# Side-chain substitutions in a nanobody against a winged helix protein

The target was a winged helix DNA-binding domain-containing protein from Burkholderiaceae.

Target sequence, possibly one domain of the protein: MEQGPSFPKLDDIERKLLNSIAEASLDGKPFLISDVIFANSIGSPATLSRRLTNLVNKELIVYSSDGDNRKKFLELTPKSKKYFAKLDELINAASAKKTR

Starting nanobody, numbered sequentially along the chain: QVQLQESGGGLVQPGGSLRLSCAASGSVTSVIFNGWYRQAPGKQRELVAAIIDPGITDYADSVKGRFTISRDNAKNTVYLQMNSLKPEDTAVYYCTAGFDDDDHEYWGQGTQVTVSS

Modelled complex:
């Protein structure tokens, strides 16, 4: 299994943001824009906003809201969900081989 | 290069309202981020409102429901509508902006808001 996933190239900040959104999604929790802009120490709000825009343009995330725009969330696209689901499948297959 | 200029600050009684404006001029490209920070004497500067492309807004808990950020792209101007003002809102308010052509964050010079009886 030497083929990497067919995914757009990401810089370090983009990768960290995408992984954080995926972790929140796996936990069944929305990933709030306030967690990026108000509470995040990775970079300035302008820097992080550019990276969010890059991820949207790469079709890896979308913005959503809780009905009346009070809270804004970041969600994975089907493209990203497929990628993370495939990673889970490979991890689970490796664990099953190793665990018993 | 971009210059940001705030206006609309002043003295207001508790419960009153103010509208701050921040006009961008110079070599303005497509905006991806606008923010309003405030700094009270002796305190750290805090981000209170943000709007990011394509118009998604968010707020600090201390101002939710009272402050509204908005943008007029035709005028390259961002606004902060401040309602139900409290003495703890007294601060110098700074606007910031980020544009799609670099990672630089531009800052205004600040406008004073004073809420007192």
């Amino acid at each position: 299994m030497e083929q990497g996933p067919s995914f757009p190239k990401l810089d370090d900040i983009e990768r960290k943001l995408l992984n954080s959104i995926a972790e929140a999604s796996l936990d069944g929790k929305p990933f709030l824009i306030s967690d990026v802009i108000f509470a995040n120490s990775i970079g300035s709000p302008a820097t992080l906003s550019r990276r969010l825009t890059n991820l949207v343009n790469k079709e890896l995330i979308v913005y959503s809201s809780d009905g009346d725009n009070r809270k804004k969330f970041l969600e994975l696209t089907p493209k990203s969900k497929k990628y993370f689901a495939k990673l889970d499948e490979l991890i689970n297959a490796a664990s099953a081989k190793k665990t018993r | 290069q971009v210059q940001l200029q705030e206006s609309g600050g002043g003295l207001v009684q508790p419960g009153g309202s103010l509208r701050l404006s921040c006009a961008a001029s110079g070599s303005v490209t497509s905006v991806i981020f606008n923010g309003w920070y405030r700094q009270a004497p002796g305190k750290q500067r805090e981000l209170v409102a943000a709007i990011i492309d394509p118009g998604i807004t968010d707020y600090a808990d201390s101002v939710k429901g009272r402050f509204t950020i908005s943008r007029d792209n035709a005028k390259n101007t961002v606004y902060l509508q401040m309602n139900s003002l409290k003495p703890e809102d007294t601060a110098v308010y700074y606007c910031t902006a980020g544009f799609d052509d670099d990672d630089h964050e531009y800052w205004g010079q600040g406008t004073q808001v004073t809420v007192s009886s």

Every structure and every effect on binding described here was computed, not measured.

## CDR3, CDR1 and the helix around target R50

The first mutant, G98F in the binder's CDR3, was disfavored by the calculation. Glycine had only grazed target A46, and with phenylalanine the complex could not be modelled reliably. A broad, rigid ring may have been too awkward for the space beside the target helix. The starting design was retained.

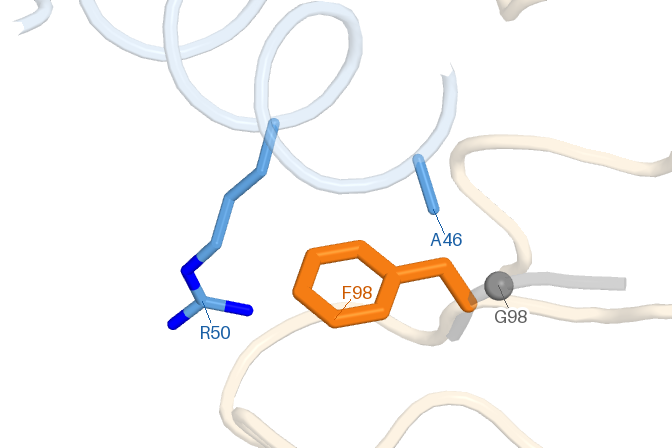
G98F near target A46 and R50, with the old side chain in gray, the new one in orange and target residues in blue. Here and below, any dashes link polar atoms that lie close in one sampled model; some don't hold up in repeat predictions, and the text doesn't count them.

I32V in CDR1 and D53L in CDR2 together came out ahead in the prediction. Binder I32 had rested against target S49 and R50; the shorter valine stayed against R50 and made a backbone hydrogen bond to S49. Binder L53 formed a backbone hydrogen bond to target Y63, which aspartate had hardly reached. The loops may have settled more closely, though neither substitution could be credited alone. This became the best design so far.

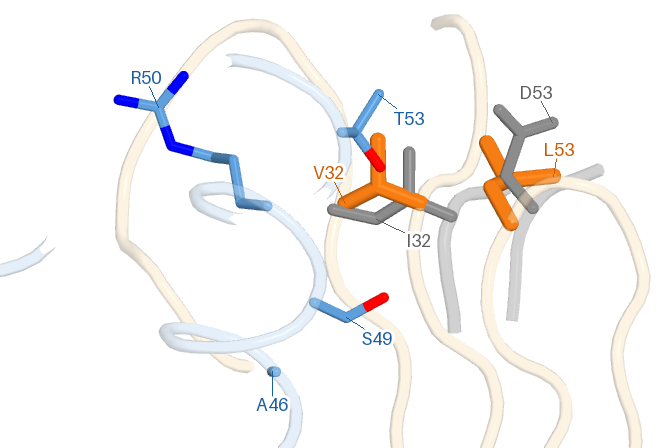
The I32V, D53L mutant, with target A46, S49, R50 and T53.

D102Q left computed binding about unchanged and was not kept. The aspartate had made a backbone hydrogen bond to target R50, whereas glutamine only brushed that arginine. Neither the bond nor the negative charge at this CDR3 position seemed essential.

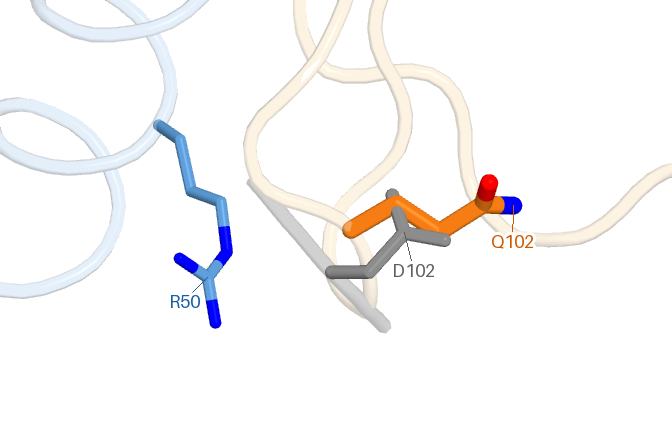
D102Q beside target R50.

## Binder positions 32 and 33 and the CDR2 loop

The mutant combining V32K, I56F and D58Y fell far behind the best design so far in the prediction. Binder V32 had contacted target S49 and R50, I56 had lain against target Y63 and K72, and D58 against target F38. No dependable pose remained. Lysine near an arginine could have been repelled, and the new rings could have crowded CDR2, but these causes were not separable.

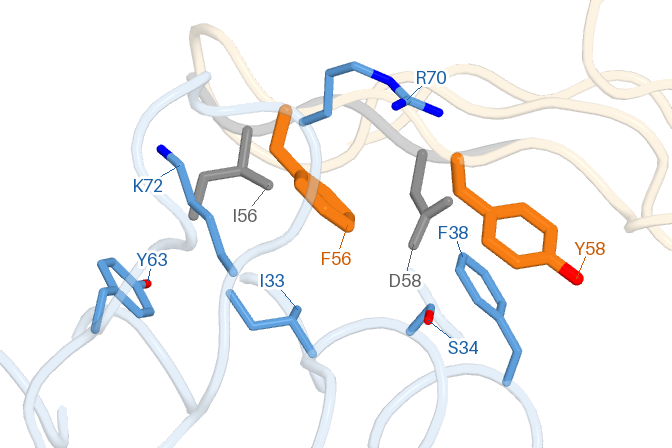
I56F and D58Y, with target I33, S34, F38, Y63, R70 and K72.

F33W with F99E was predicted to weaken binding greatly. Binder F33 had nestled against target P45, A46 and S49, while F99 had only skimmed target R50. The mutant could not be placed with confidence. Tryptophan may have overfilled a snug site, or glutamate may have disturbed CDR3 despite the positive charge nearby. Both were discarded.

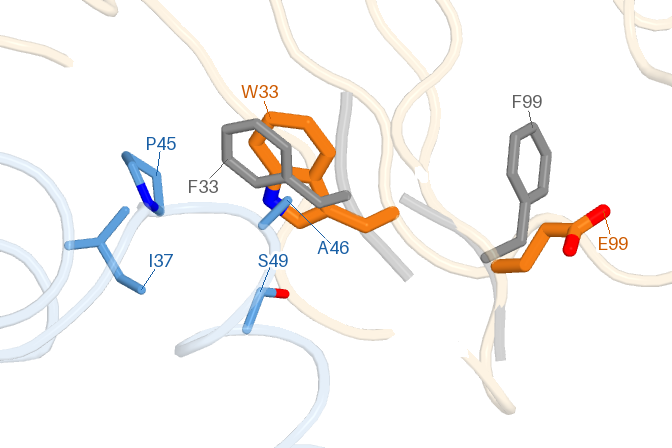
The F33W, F99E mutant, with target I37, P45, A46 and S49.

With F33R, L53M and D103T, computed binding went down sharply, and again no reliable complex emerged. The mutant gave up the binder's ring against target P45, A46 and S49, and also the carboxylate at 103 that had formed salt bridges with target R50 and R51. Either loss could have been costly, and methionine replaced a leucine whose backbone had bonded to target Y63. None was adopted.

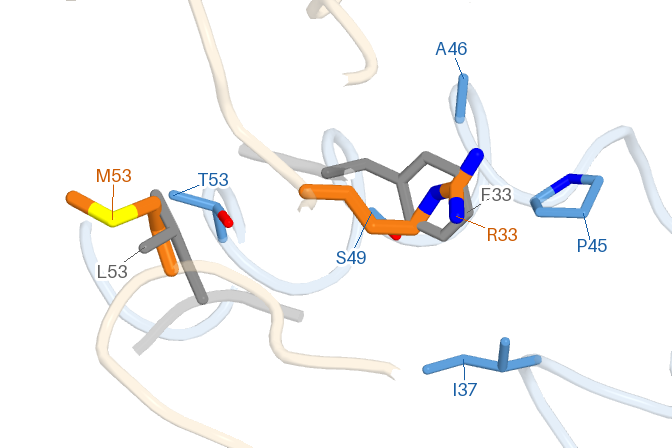
F33R and L53M, with target I37, P45, A46, S49 and T53.

L53F and D58N scored about level with the best design so far. Phenylalanine leaned on target Y63 in place of the backbone hydrogen bond, and asparagine met target F38 as aspartate had. The pose shifted: binder A50 and I52 reached target F38, and V32 pressed against target S49, while I52 left S49 and binder I56 left Y63. These gains and losses apparently balanced, and the pair was not kept.

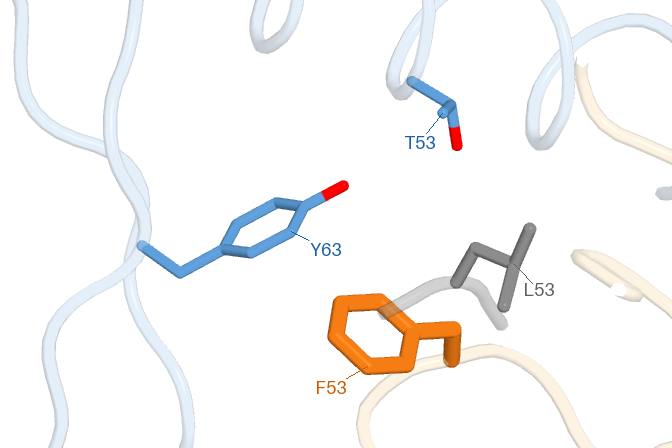
L53F beside target T53 and Y63.

The combination of F33R, I56L and D100L was strongly disfavored by the calculation and dropped. Binder I56 had touched target Y63 and K72, and D100 had made a backbone hydrogen bond to target R50, but the mutant gave no trustworthy pose to compare. Arginine again replaced the ring against target P45 and A46. A charged chain plausibly suited that nonpolar surface poorly, although F33R was never tested alone.

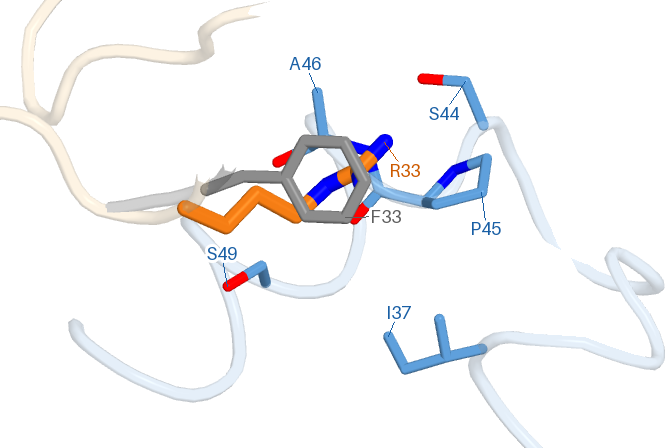
F33R laid onto the earlier design's pose, with target I37, S44, P45, A46 and S49.

## CDR3 along the target helix and CDR2 beside the strands

G98M was predicted to strengthen binding. Where glycine had scarcely met target A46, methionine lay along A46, T47 and R50, although binder I52 lost contact with target I37. Methionine is long, unbranched and flexible, so it probably followed the helix surface in a way that phenylalanine could not. It was carried forward.

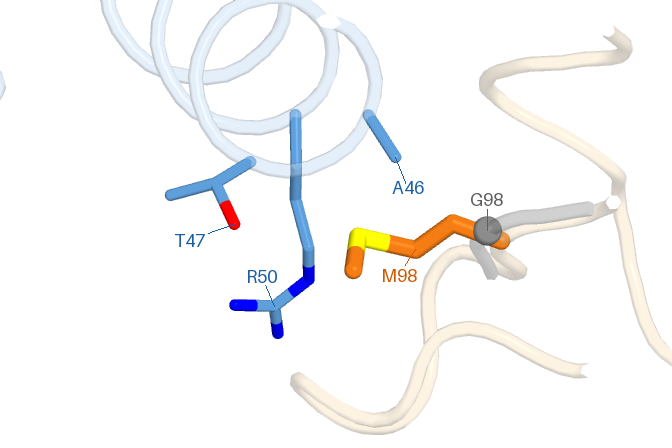
G98M against target A46, T47 and R50.

Adding G55D, I56V and F99Y raised computed binding further. Binder position 55 still made no lasting contact, valine kept isoleucine's contacts with target I33, Y63 and K72, and tyrosine grazed target R50 as phenylalanine had, so the substituted residues' own contacts did not explain the gain. Elsewhere, binder V32 gained a backbone hydrogen bond to target S49 and binder I52 met target I33 and I37, while binder L53 and P54 lost their respective bond and contact with Y63. All three substitutions joined the best design so far.

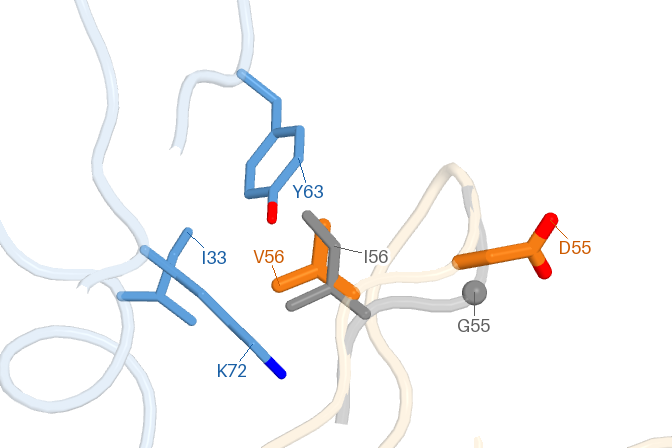
I56V and G55D, with target I33, Y63 and K72.

The mutant with N34D, D102N and D103E was inferior by the score and was set aside. Binder N102 kept the backbone hydrogen bond to target R50, and E103 kept the salt bridges to R50 and R51 while also lying against R50. Binder position 34 had no persistent target contact before or after. Farther away, binder A50 left target I37, and binder T57 lost a backbone hydrogen bond to target K72. With the local interactions preserved, the cause may have been indirect.

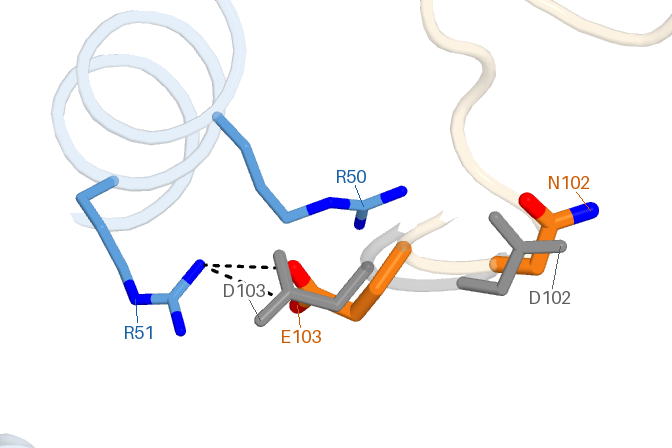
D103E and D102N beside target R50 and R51.

M98V alone was predicted to weaken binding severely. Valine still reached target A46, but not T47 or R50, and the bond between binder T57 and target K72 was also lost. Hydrophobicity was evidently not enough: a short chain branching next to the backbone probably lacked the reach and flexibility of methionine, which was retained.

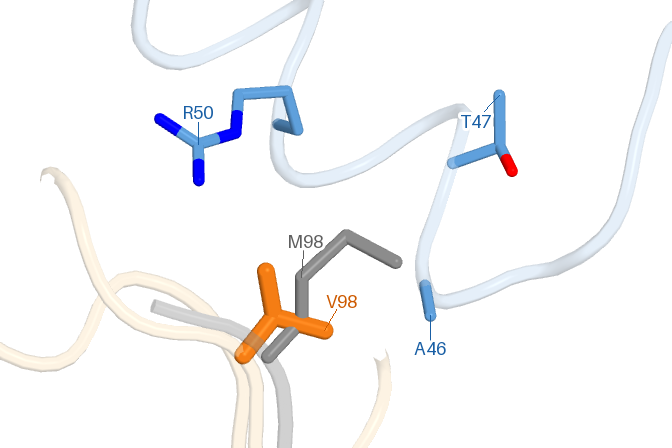
M98V beside target A46, T47 and R50.

V32I, M98A and D103E together came out behind in the prediction and were not kept. Binder I32 held on to target S49 and R50 but lacked valine's contact with target T53. Alanine only brushed target A46 and R50, and E103 lay against R50 and paired with it, but no longer with R51. Binder A50 and T57 again lost their contacts with target I37 and K72. Shortening position 98 was a plausible cause, though the effect was shared among three substitutions.

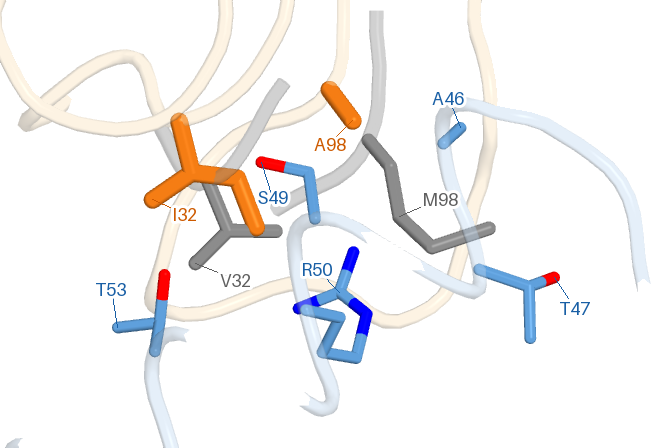
V32I and M98A, with target A46, T47, S49, R50 and T53.

## The patch around target F38 and the adjoining helix

I52V made no appreciable difference to computed binding and was not adopted. The valine stayed against target I33 and I37 and exchanged S49 for V36. Binder D55 gained a salt bridge to target K72, P54 reached target Y63, and V56 moved from Y63 to target S34, but binder V32 and T57 lost their backbone hydrogen bonds. CDR2 seemed able to settle in several comparable ways.

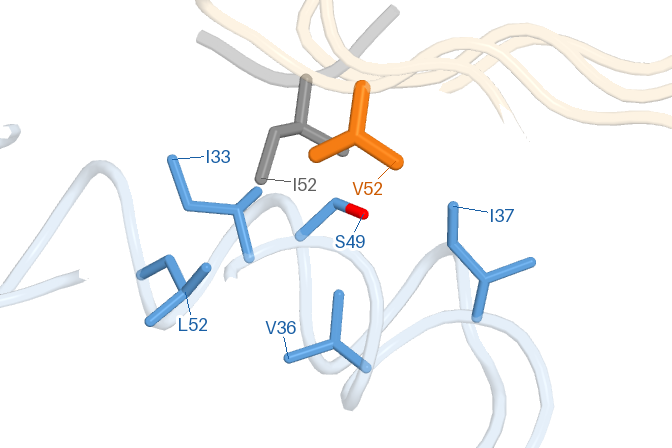
I52V among target I33, V36, I37, S49 and L52.

F33Y, D103N and E105D made a mutant that was far inferior by the score, with no credible pose. Tyrosine added a hydroxyl to the ring that had sat against target P45, A46 and S49. Asparagine removed the charge that had paired with target R50 and R51, and aspartate shortened a side chain that had touched target A46. Each change was chemically modest, and any could have contributed. The best design so far stood.

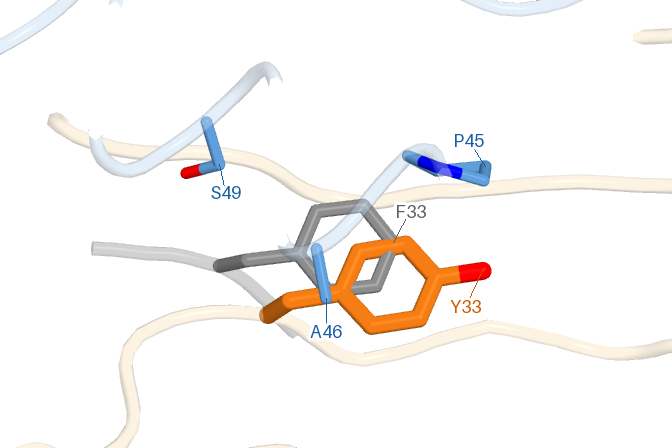
F33Y beside target P45, A46 and S49.

I52V combined with P54K and D58L was favored by the calculation. Binder D58 had touched target S34 and F38 and hydrogen-bonded to the S34 backbone; leucine gave up that bond but spread across target I33, S34, I37 and F38. Binder V52 kept target I37 and S49 but left I33, and position 54 stayed clear of the target. Binder L53 now reached target I33 and D55 hydrogen-bonded to target Y63, while the binder's A50 and T57 contacts disappeared.

Since I52V alone had been neutral, leucine covering a largely hydrophobic patch was the likeliest explanation, although it was not isolated. This mutant became the best design so far.

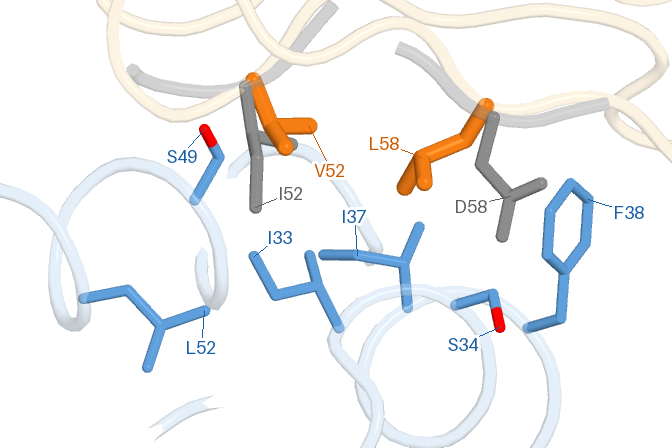
D58L and I52V, with target I33, S34, I37, F38, S49 and L52.

D102N with D103E came out about even in the prediction and was not kept. Asparagine preserved the backbone hydrogen bond to target R50, and glutamate preserved the salt bridges to R50 and R51 while also resting on R50. Binder L53 gained contact with target T53 and a backbone hydrogen bond to target Y63. The pair's neutrality cast suspicion on N34D in the earlier triple mutant, though the surrounding sequence had since changed.

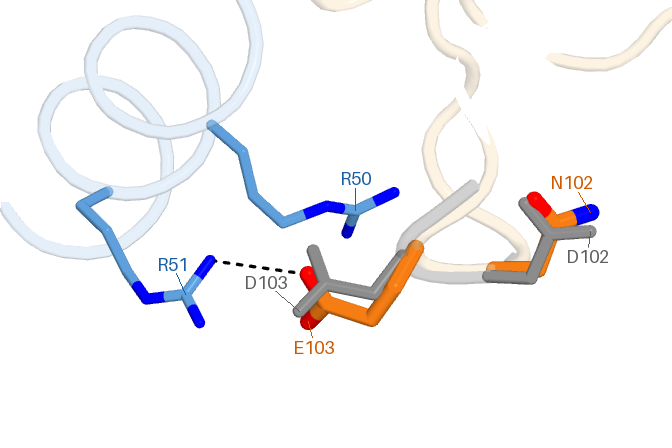
The D103E and D102N substitutions, with target R50 and R51.

## The interface as a whole

The best design overall carried I32V, I52V, D53L, P54K, G55D, I56V, D58L, G98M and F99Y. It came out far ahead of the start in the prediction, with a confidently modelled interface.

Final sequence: QVQLQESGGGLVQPGGSLRLSCAASGSVTSVVFNGWYRQAPGKQRELVAAIVLKDVTLYADSVKGRFTISRDNAKNTVYLQMNSLKPEDTAVYYCTAMYDDDDHEYWGQGTQVTVSS

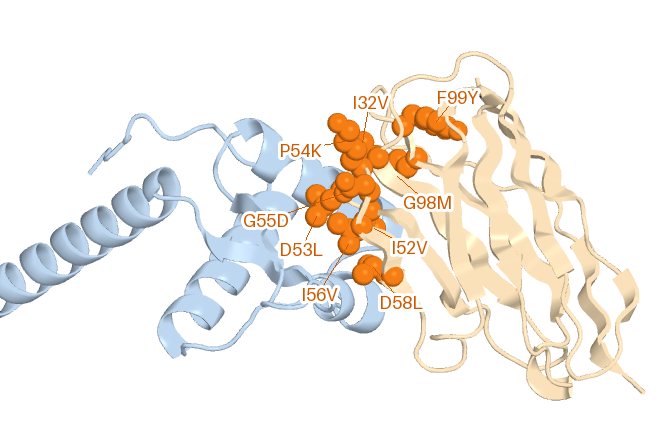
The final complex, with the target in pale blue, the binder in pale orange and side chains that differ from the start as orange spheres.

Along the target helix from P45 to T53, the predictions favored close-fitting nonpolar side chains: valine at binder 32, phenylalanine at 33 against target P45, A46 and S49, and a long, flexible methionine at 98. Target R50 was a hub, making backbone hydrogen bonds with binder Y99, D100 and D102. An acid at binder 103 paired with target R50 and R51, whereas 102 tolerated neutral amides.

On the patch formed by target I33, I37 and F38, the predictions favored aliphatic residues at binder 52, 53, 56 and 58, supported by the binder's framework residues L47 and A60. Binder D55 added a hydrogen bond to target Y63.

The calculations argued most directly against a rigid ring or a short, branched chain at binder 98. Every mutant that replaced binder F33 or removed the charge at 103 was also strongly disfavored, but always alongside other substitutions, so preserving those two features was the cautious reading of the predictions.